Minibinder variants against a Daphnia SleB domain protein

This site asked a binder to handle two kinds of chemistry at once: loops offering backbone groups and charged side chains, and a neighbouring patch of aromatic rings. Covering such a surface strips water from polar atoms, which then need new partners. The target was a cell wall hydrolase SleB domain-containing protein from Daphnia, and the binder was a 75-residue minibinder. The structures and binding effects, however plausible, were all computed rather than measured.

Target sequence: MPLNKLSDDYQILLKTIFAECRGEPVLGQKAVAWVIKNRADLNCSYWGGNTIAGVCLHPGQFECWNADRRHLIEEMIRKEPGVYAKIDAWLPTVYLGSDPSGGADYYINPEIEGYPPWTTGCYRLQKIGNHQFYRGK

Starting binder sequence: MSPEFRRFIEQFERDFAEKLMREYGVSREEAERLARELKERYIEPNYRRLGRVPNNWFPYFFHFVGQEFIREVLE

Each candidate was made from, and compared with, the best design so far, called the reference. Residues belong to the binder unless marked as the target's.

1. Glu4Asp was predicted to make the binder hold the target far better. The glutamate, in the first helix, had rested against target Asn66 and Asp68. Aspartate lay against target Asn66 and Ala67 and hydrogen-bonded to the target backbone at Ala67 and Asp68. The shorter side chain probably placed its carboxylate better, despite the nearby negative charge of target Asp68. This candidate became the reference.

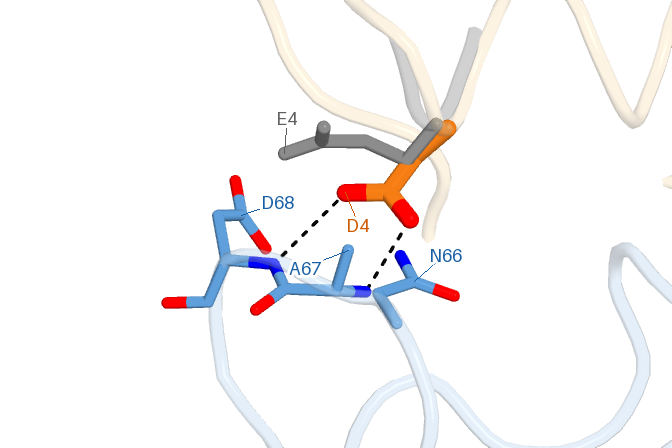
Glu4Asp, with the old side chain in gray, the new one in orange, and target Asn66, Ala67 and Asp68 in blue. Only one of the repeated predictions is pictured each time, with dashes for its possible hydrogen bonds; only those that persist from model to model count as bonds in the text.

2. Computed binding after Asp4Lys/Asn55Gln was far weaker. Asp4 had bonded to the target backbone, and Asn55, in the binder's loop, to target Glu20 and the backbone of target Glu63. Reversing one charge and lengthening the amide may have disrupted both sites, but the complex could not be modelled reliably.

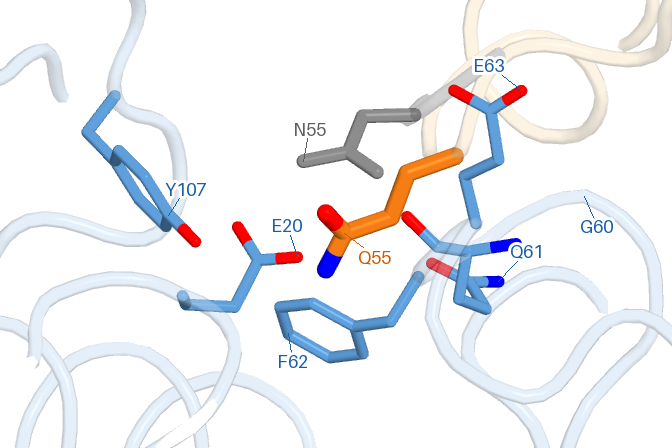
Asn55Gln, laid onto the earlier design's pose, with target Glu20, Gln61 and Glu63.

3. Phe62Glu seemed to hurt predicted binding badly. Phe62, in the third helix, had leaned on target Tyr46. No dependable structure emerged, though a carboxylate would plausibly be a poor substitute for a ring against that aromatic surface.

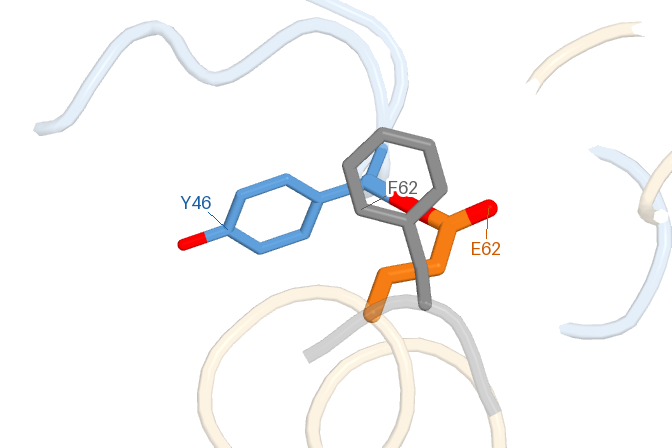
Phe62Glu with target Tyr46.

4. Ile9Val/Gln11Val made the modelled binder engage the target better. Position 9 had no consistent target contact before or after, while both glutamine and valine at position 11 touched target Pro59. A nonpolar side chain may suit that proline ring better, but neither change was tested alone. Both were carried into the new reference.

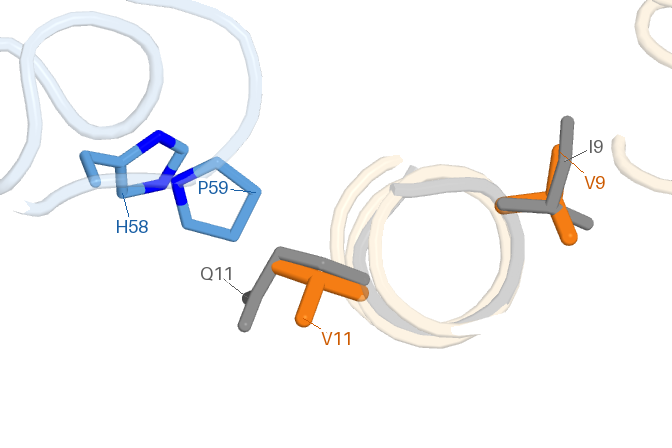
Ile9Val/Gln11Val with target His58 and Pro59.

5. Predicted binding after Asp15Gln/Val53Leu was much weaker. Asp15 had only grazed target His58, whereas Gln15 met target Ser45. Leu53 kept the valine's backbone hydrogen bond to target Asn66 and added contact with target Gly60. These contacts did not explain the loss.

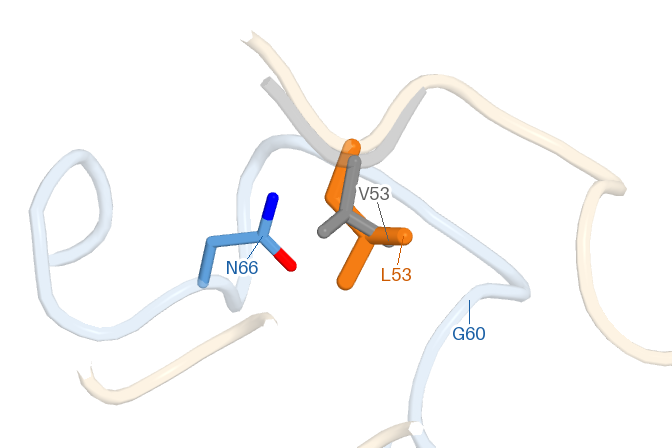
Val53Leu with target Gly60 and Asn66.

6. Asp4Leu/Tyr60Phe appeared to damage computed binding severely. Leu4 still touched target Asn66 but could not make the aspartate's hydrogen bonds, and Arg7 lost contact with target Pro59. Phe60 sat against target Trp118 as the tyrosine had. The missing bonds were a plausible cause, although removing the tyrosine hydroxyl may also have mattered.

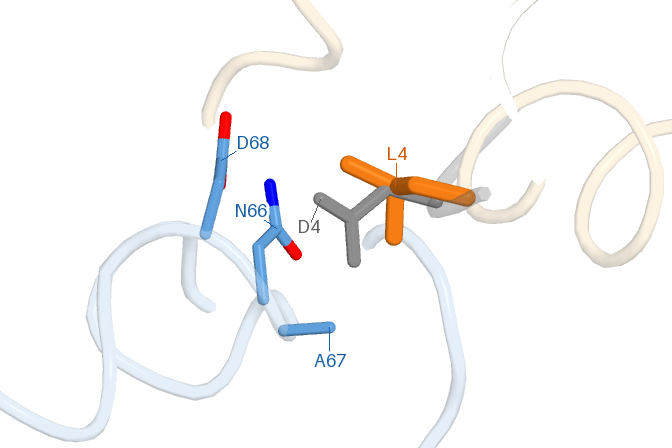
Asp4Leu with target Asn66, Ala67 and Asp68.

7. Phe8Arg/His63Arg was predicted to make the design bind far worse. Phe8 had covered target Gly60, and His63 had lain against target Tyr46. Long, charged side chains may have been hard to accommodate there, but the binder's placement was too uncertain to say.

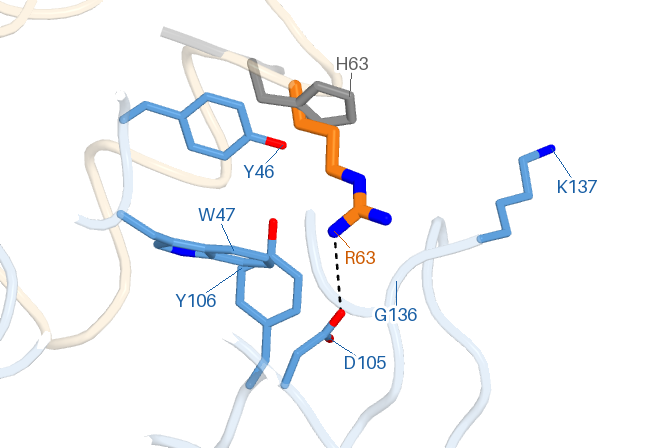
His63Arg with target Tyr46, Trp47, Asp105 and Tyr106.

8. Expected binding after Asn55Asp was about the same. Aspartate kept the hydrogen bond to the backbone of target Glu63, lost the one to target Glu20, and brought a negative charge close to both. Size and the backbone bond may therefore have counted for more than charge here. The reference kept Asn55.

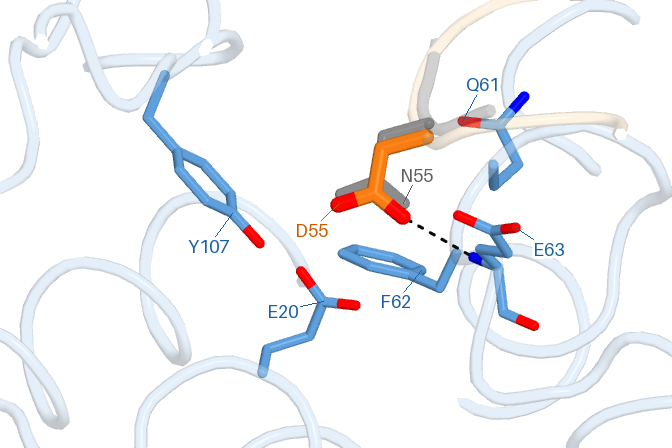
Asn55Asp with target Glu20, Gln61 and Glu63.

9. Pro59Ile seemed to hurt modelled binding. The binder's proline had nestled against target Tyr46, Trp47 and Tyr106. Isoleucine lost the first of these, and Asn56 lost its hydrogen bond to target Arg39 and its contact with target Tyr106. The branched side chain may have nudged the neighbouring loop out of place.

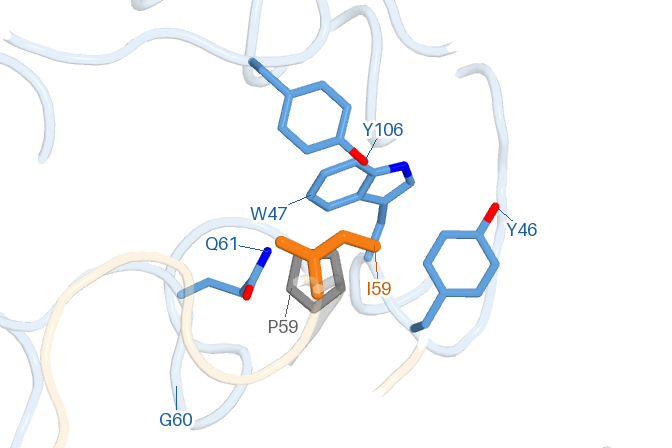
Pro59Ile with target Tyr46, Trp47 and Tyr106.

10. Binding after Pro54Gln/Asn56Thr was computed to be far weaker. Pro54 had only brushed the target, but Asn56 had hydrogen-bonded to target Arg39 and paired its backbone with that of target Gly60 and Gln61. Either change could have distorted this loop, and there was no trustworthy model to inspect.

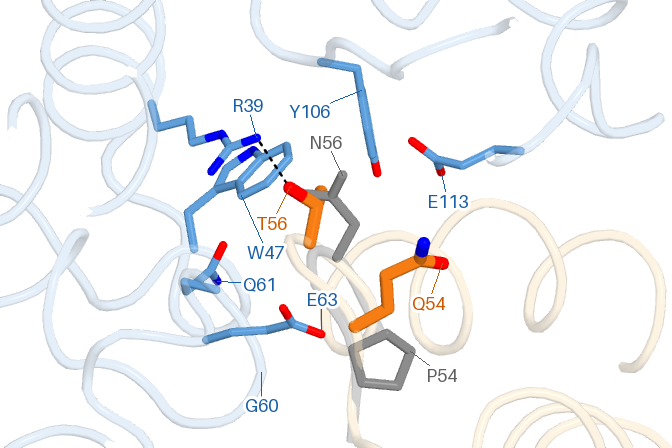
Pro54Gln/Asn56Thr with target Arg39, Gly60, Gln61 and Glu63.

11. Phe8Ser looked very harmful to predicted binding. The ring's contact with target Gly60 disappeared, and serine scarcely reached target Pro59. Arg52 also stopped packing against target Glu63, and Val53 lost its backbone bond to target Asn66. Nonpolar bulk at position 8 apparently helped seat the binder's loop as well.

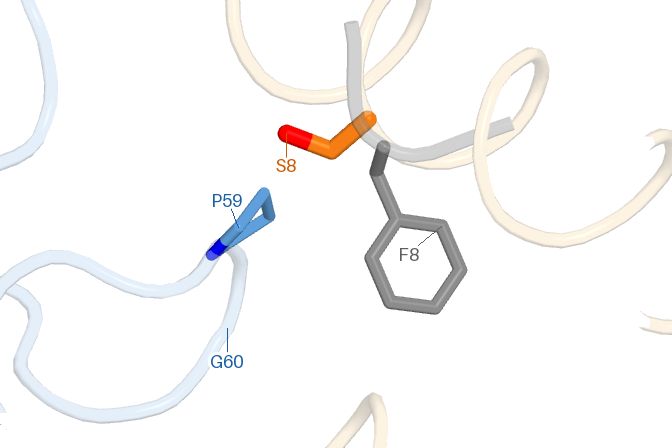
Phe8Ser with target Pro59 and Gly60.

12. Asn55Arg/Trp57His made the design bind far worse in the prediction. Asn55 had bonded to target Glu20 and Glu63, and Trp57 had paired backbone to backbone with target Gly60. Arginine may have been too large, or the tryptophan may have supported the local fold, but no reliable arrangement was found.

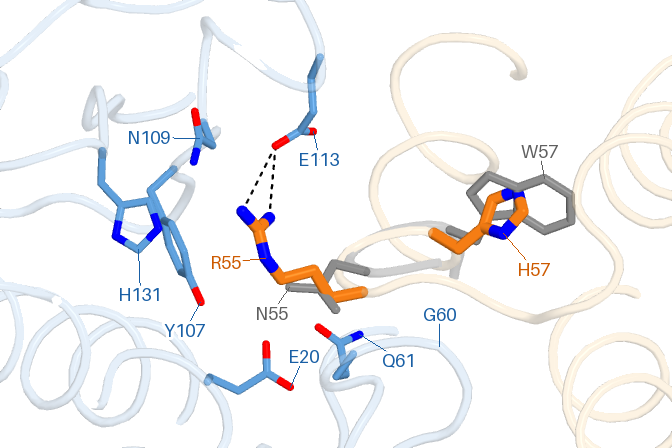
Asn55Arg/Trp57His with target Glu20, Gly60 and Tyr107.

13. Modelled binding after Pro59Ser was far stronger. Of the proline's aromatic packing partners, serine kept only target Tyr46, but it hydrogen-bonded to target Gln61 and Tyr106. Its backbone, now carrying the NH that proline lacks, also bonded to target Gln61, as did Asn56 and the backbone of Phe58. This polar network probably outweighed the lost packing. The candidate became the reference.

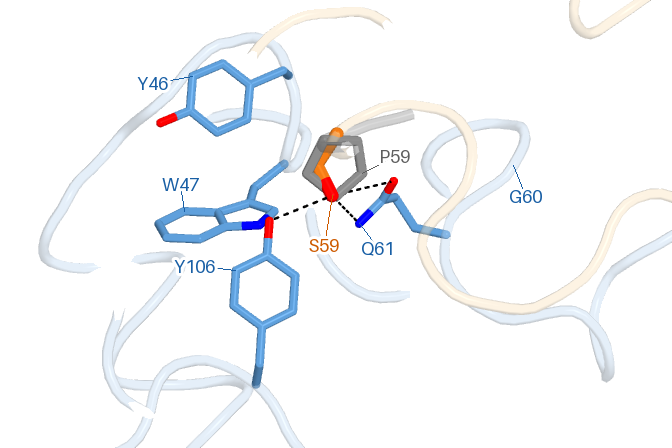
Pro59Ser with target Tyr46, Gln61 and Tyr106.

14. Pro54Ala seemed to cost a great deal of computed affinity. Both residues merely skimmed target Gly60 and Glu63, so direct contacts offered no explanation. Proline restricts the backbone and may have held the loop in its binding shape.

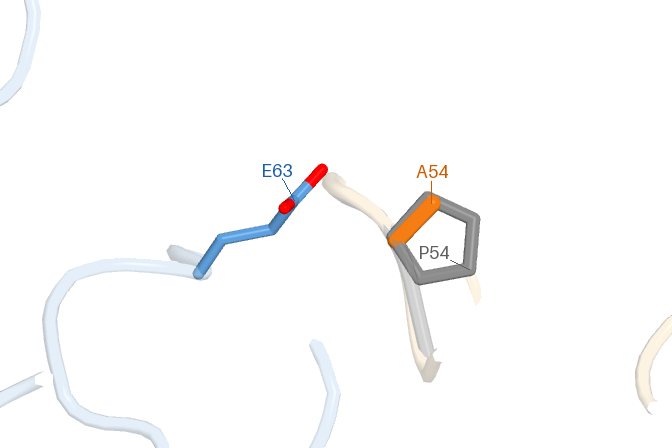
Pro54Ala with target Glu63.

15. Ser59Val was expected to make the binder hold the target much less well. Valine touched target Tyr46, Trp47, Gln61 and Tyr106 and kept the backbone bond, but the hydroxyl's bonds to target Gln61 and Tyr106 were gone. A free NH and extra packing apparently could not replace a small polar side chain.

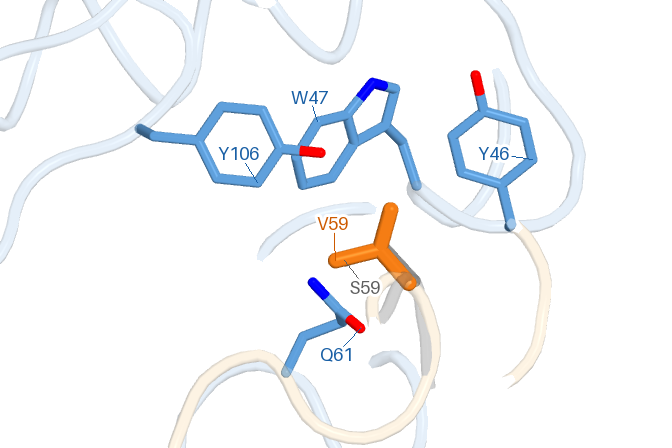
Ser59Val with target Tyr46, Trp47, Gln61 and Tyr106.

16. Predicted binding after Phe8Leu was essentially unchanged. Leucine retained contact with target Gly60 and added target Pro59, suggesting that nonpolar bulk sufficed without a ring. Asp4 lost its bonds to the target backbone, so either they were compensated for or they were not its whole contribution. The reference kept Phe8.

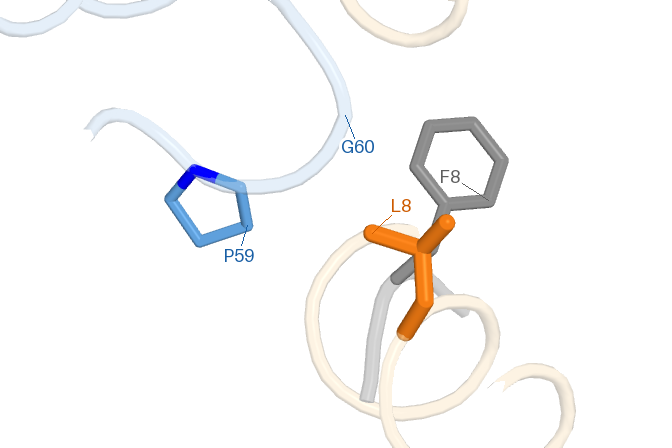
Phe8Leu with target Pro59 and Gly60.

17. Val53Ile seemed to matter little for computed binding. Both residues bonded to target Asn66 through their own backbone, which an added methyl group presumably left undisturbed. Val53 was retained.

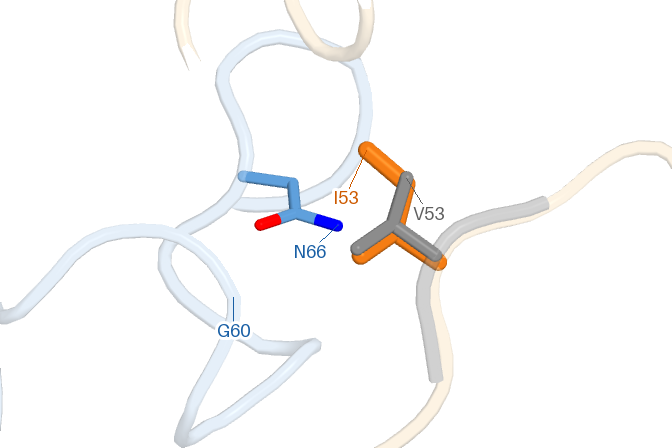
Val53Ile with target Gly60 and Asn66.

18. Phe58Tyr/His63Asn was predicted to make the design bind worse. Tyr58 preserved most of the phenylalanine's contacts but lost target Pro59, while Asn63 touched target Tyr46 as histidine had. The added hydroxyl or the lost imidazole ring could have been responsible, and neither change was kept.

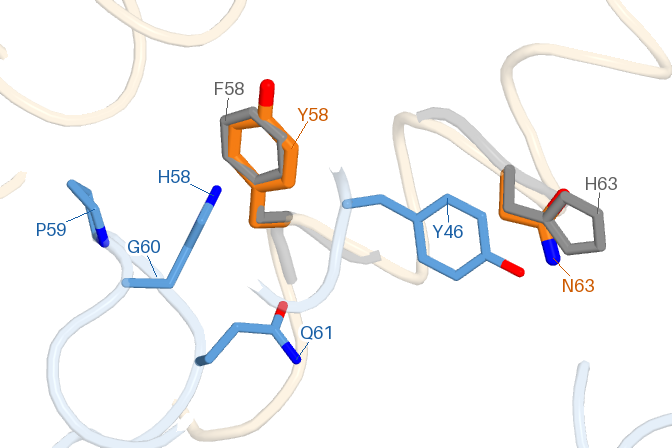
Phe58Tyr/His63Asn with target Tyr46, His58, Pro59, Gly60 and Gln61.

The best design overall was candidate 13, which carried Glu4Asp/Ile9Val/Gln11Val/Pro59Ser and was predicted to bind far better than the start, with a confidently modelled interface.

Final binder sequence: MSPDFRRFVEVFERDFAEKLMREYGVSREEAERLARELKERYIEPNYRRLGRVPNNWFSYFFHFVGQEFIREVLE

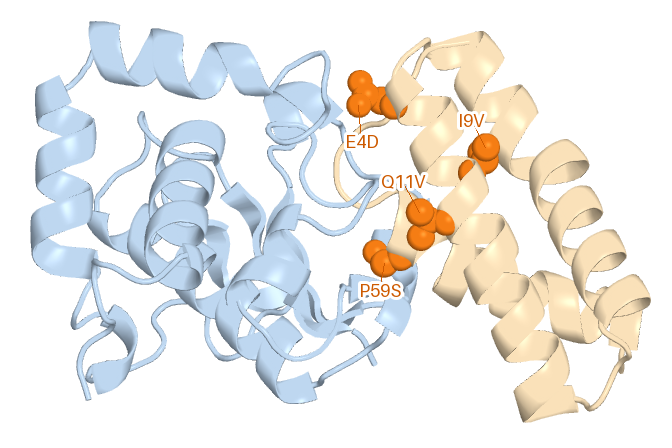
The final complex, with the target in pale blue, the binder in pale orange, and side chains that differ from the start as orange spheres.

For this target, the predictions favored a hydrogen-bonded centre with nonpolar packing around it. Binder residues 56 to 58 paired with the target backbone at Gly60 and Gln61, Asn56 reached target Arg39, and a small hydroxyl-bearing residue at 59 engaged target Gln61 and Tyr106. Rings at 58, 62 and 63 met target Tyr46, and those at 60 and 64 met target Trp118. The first helix did best with a short carboxylate at 4, a sizeable hydrophobe at 8 and, tested only together, valines at 9 and 11. The loop, where Arg52 formed a salt bridge with target Glu63, favored proline at 54 and accepted valine or isoleucine at 53 and asparagine or aspartate at 55.

The predictions argued against serine at 8, alanine at 54, branched hydrophobes at 59 and glutamate at 62. Longer side chains at 55 also looked risky, though they appeared only alongside other changes.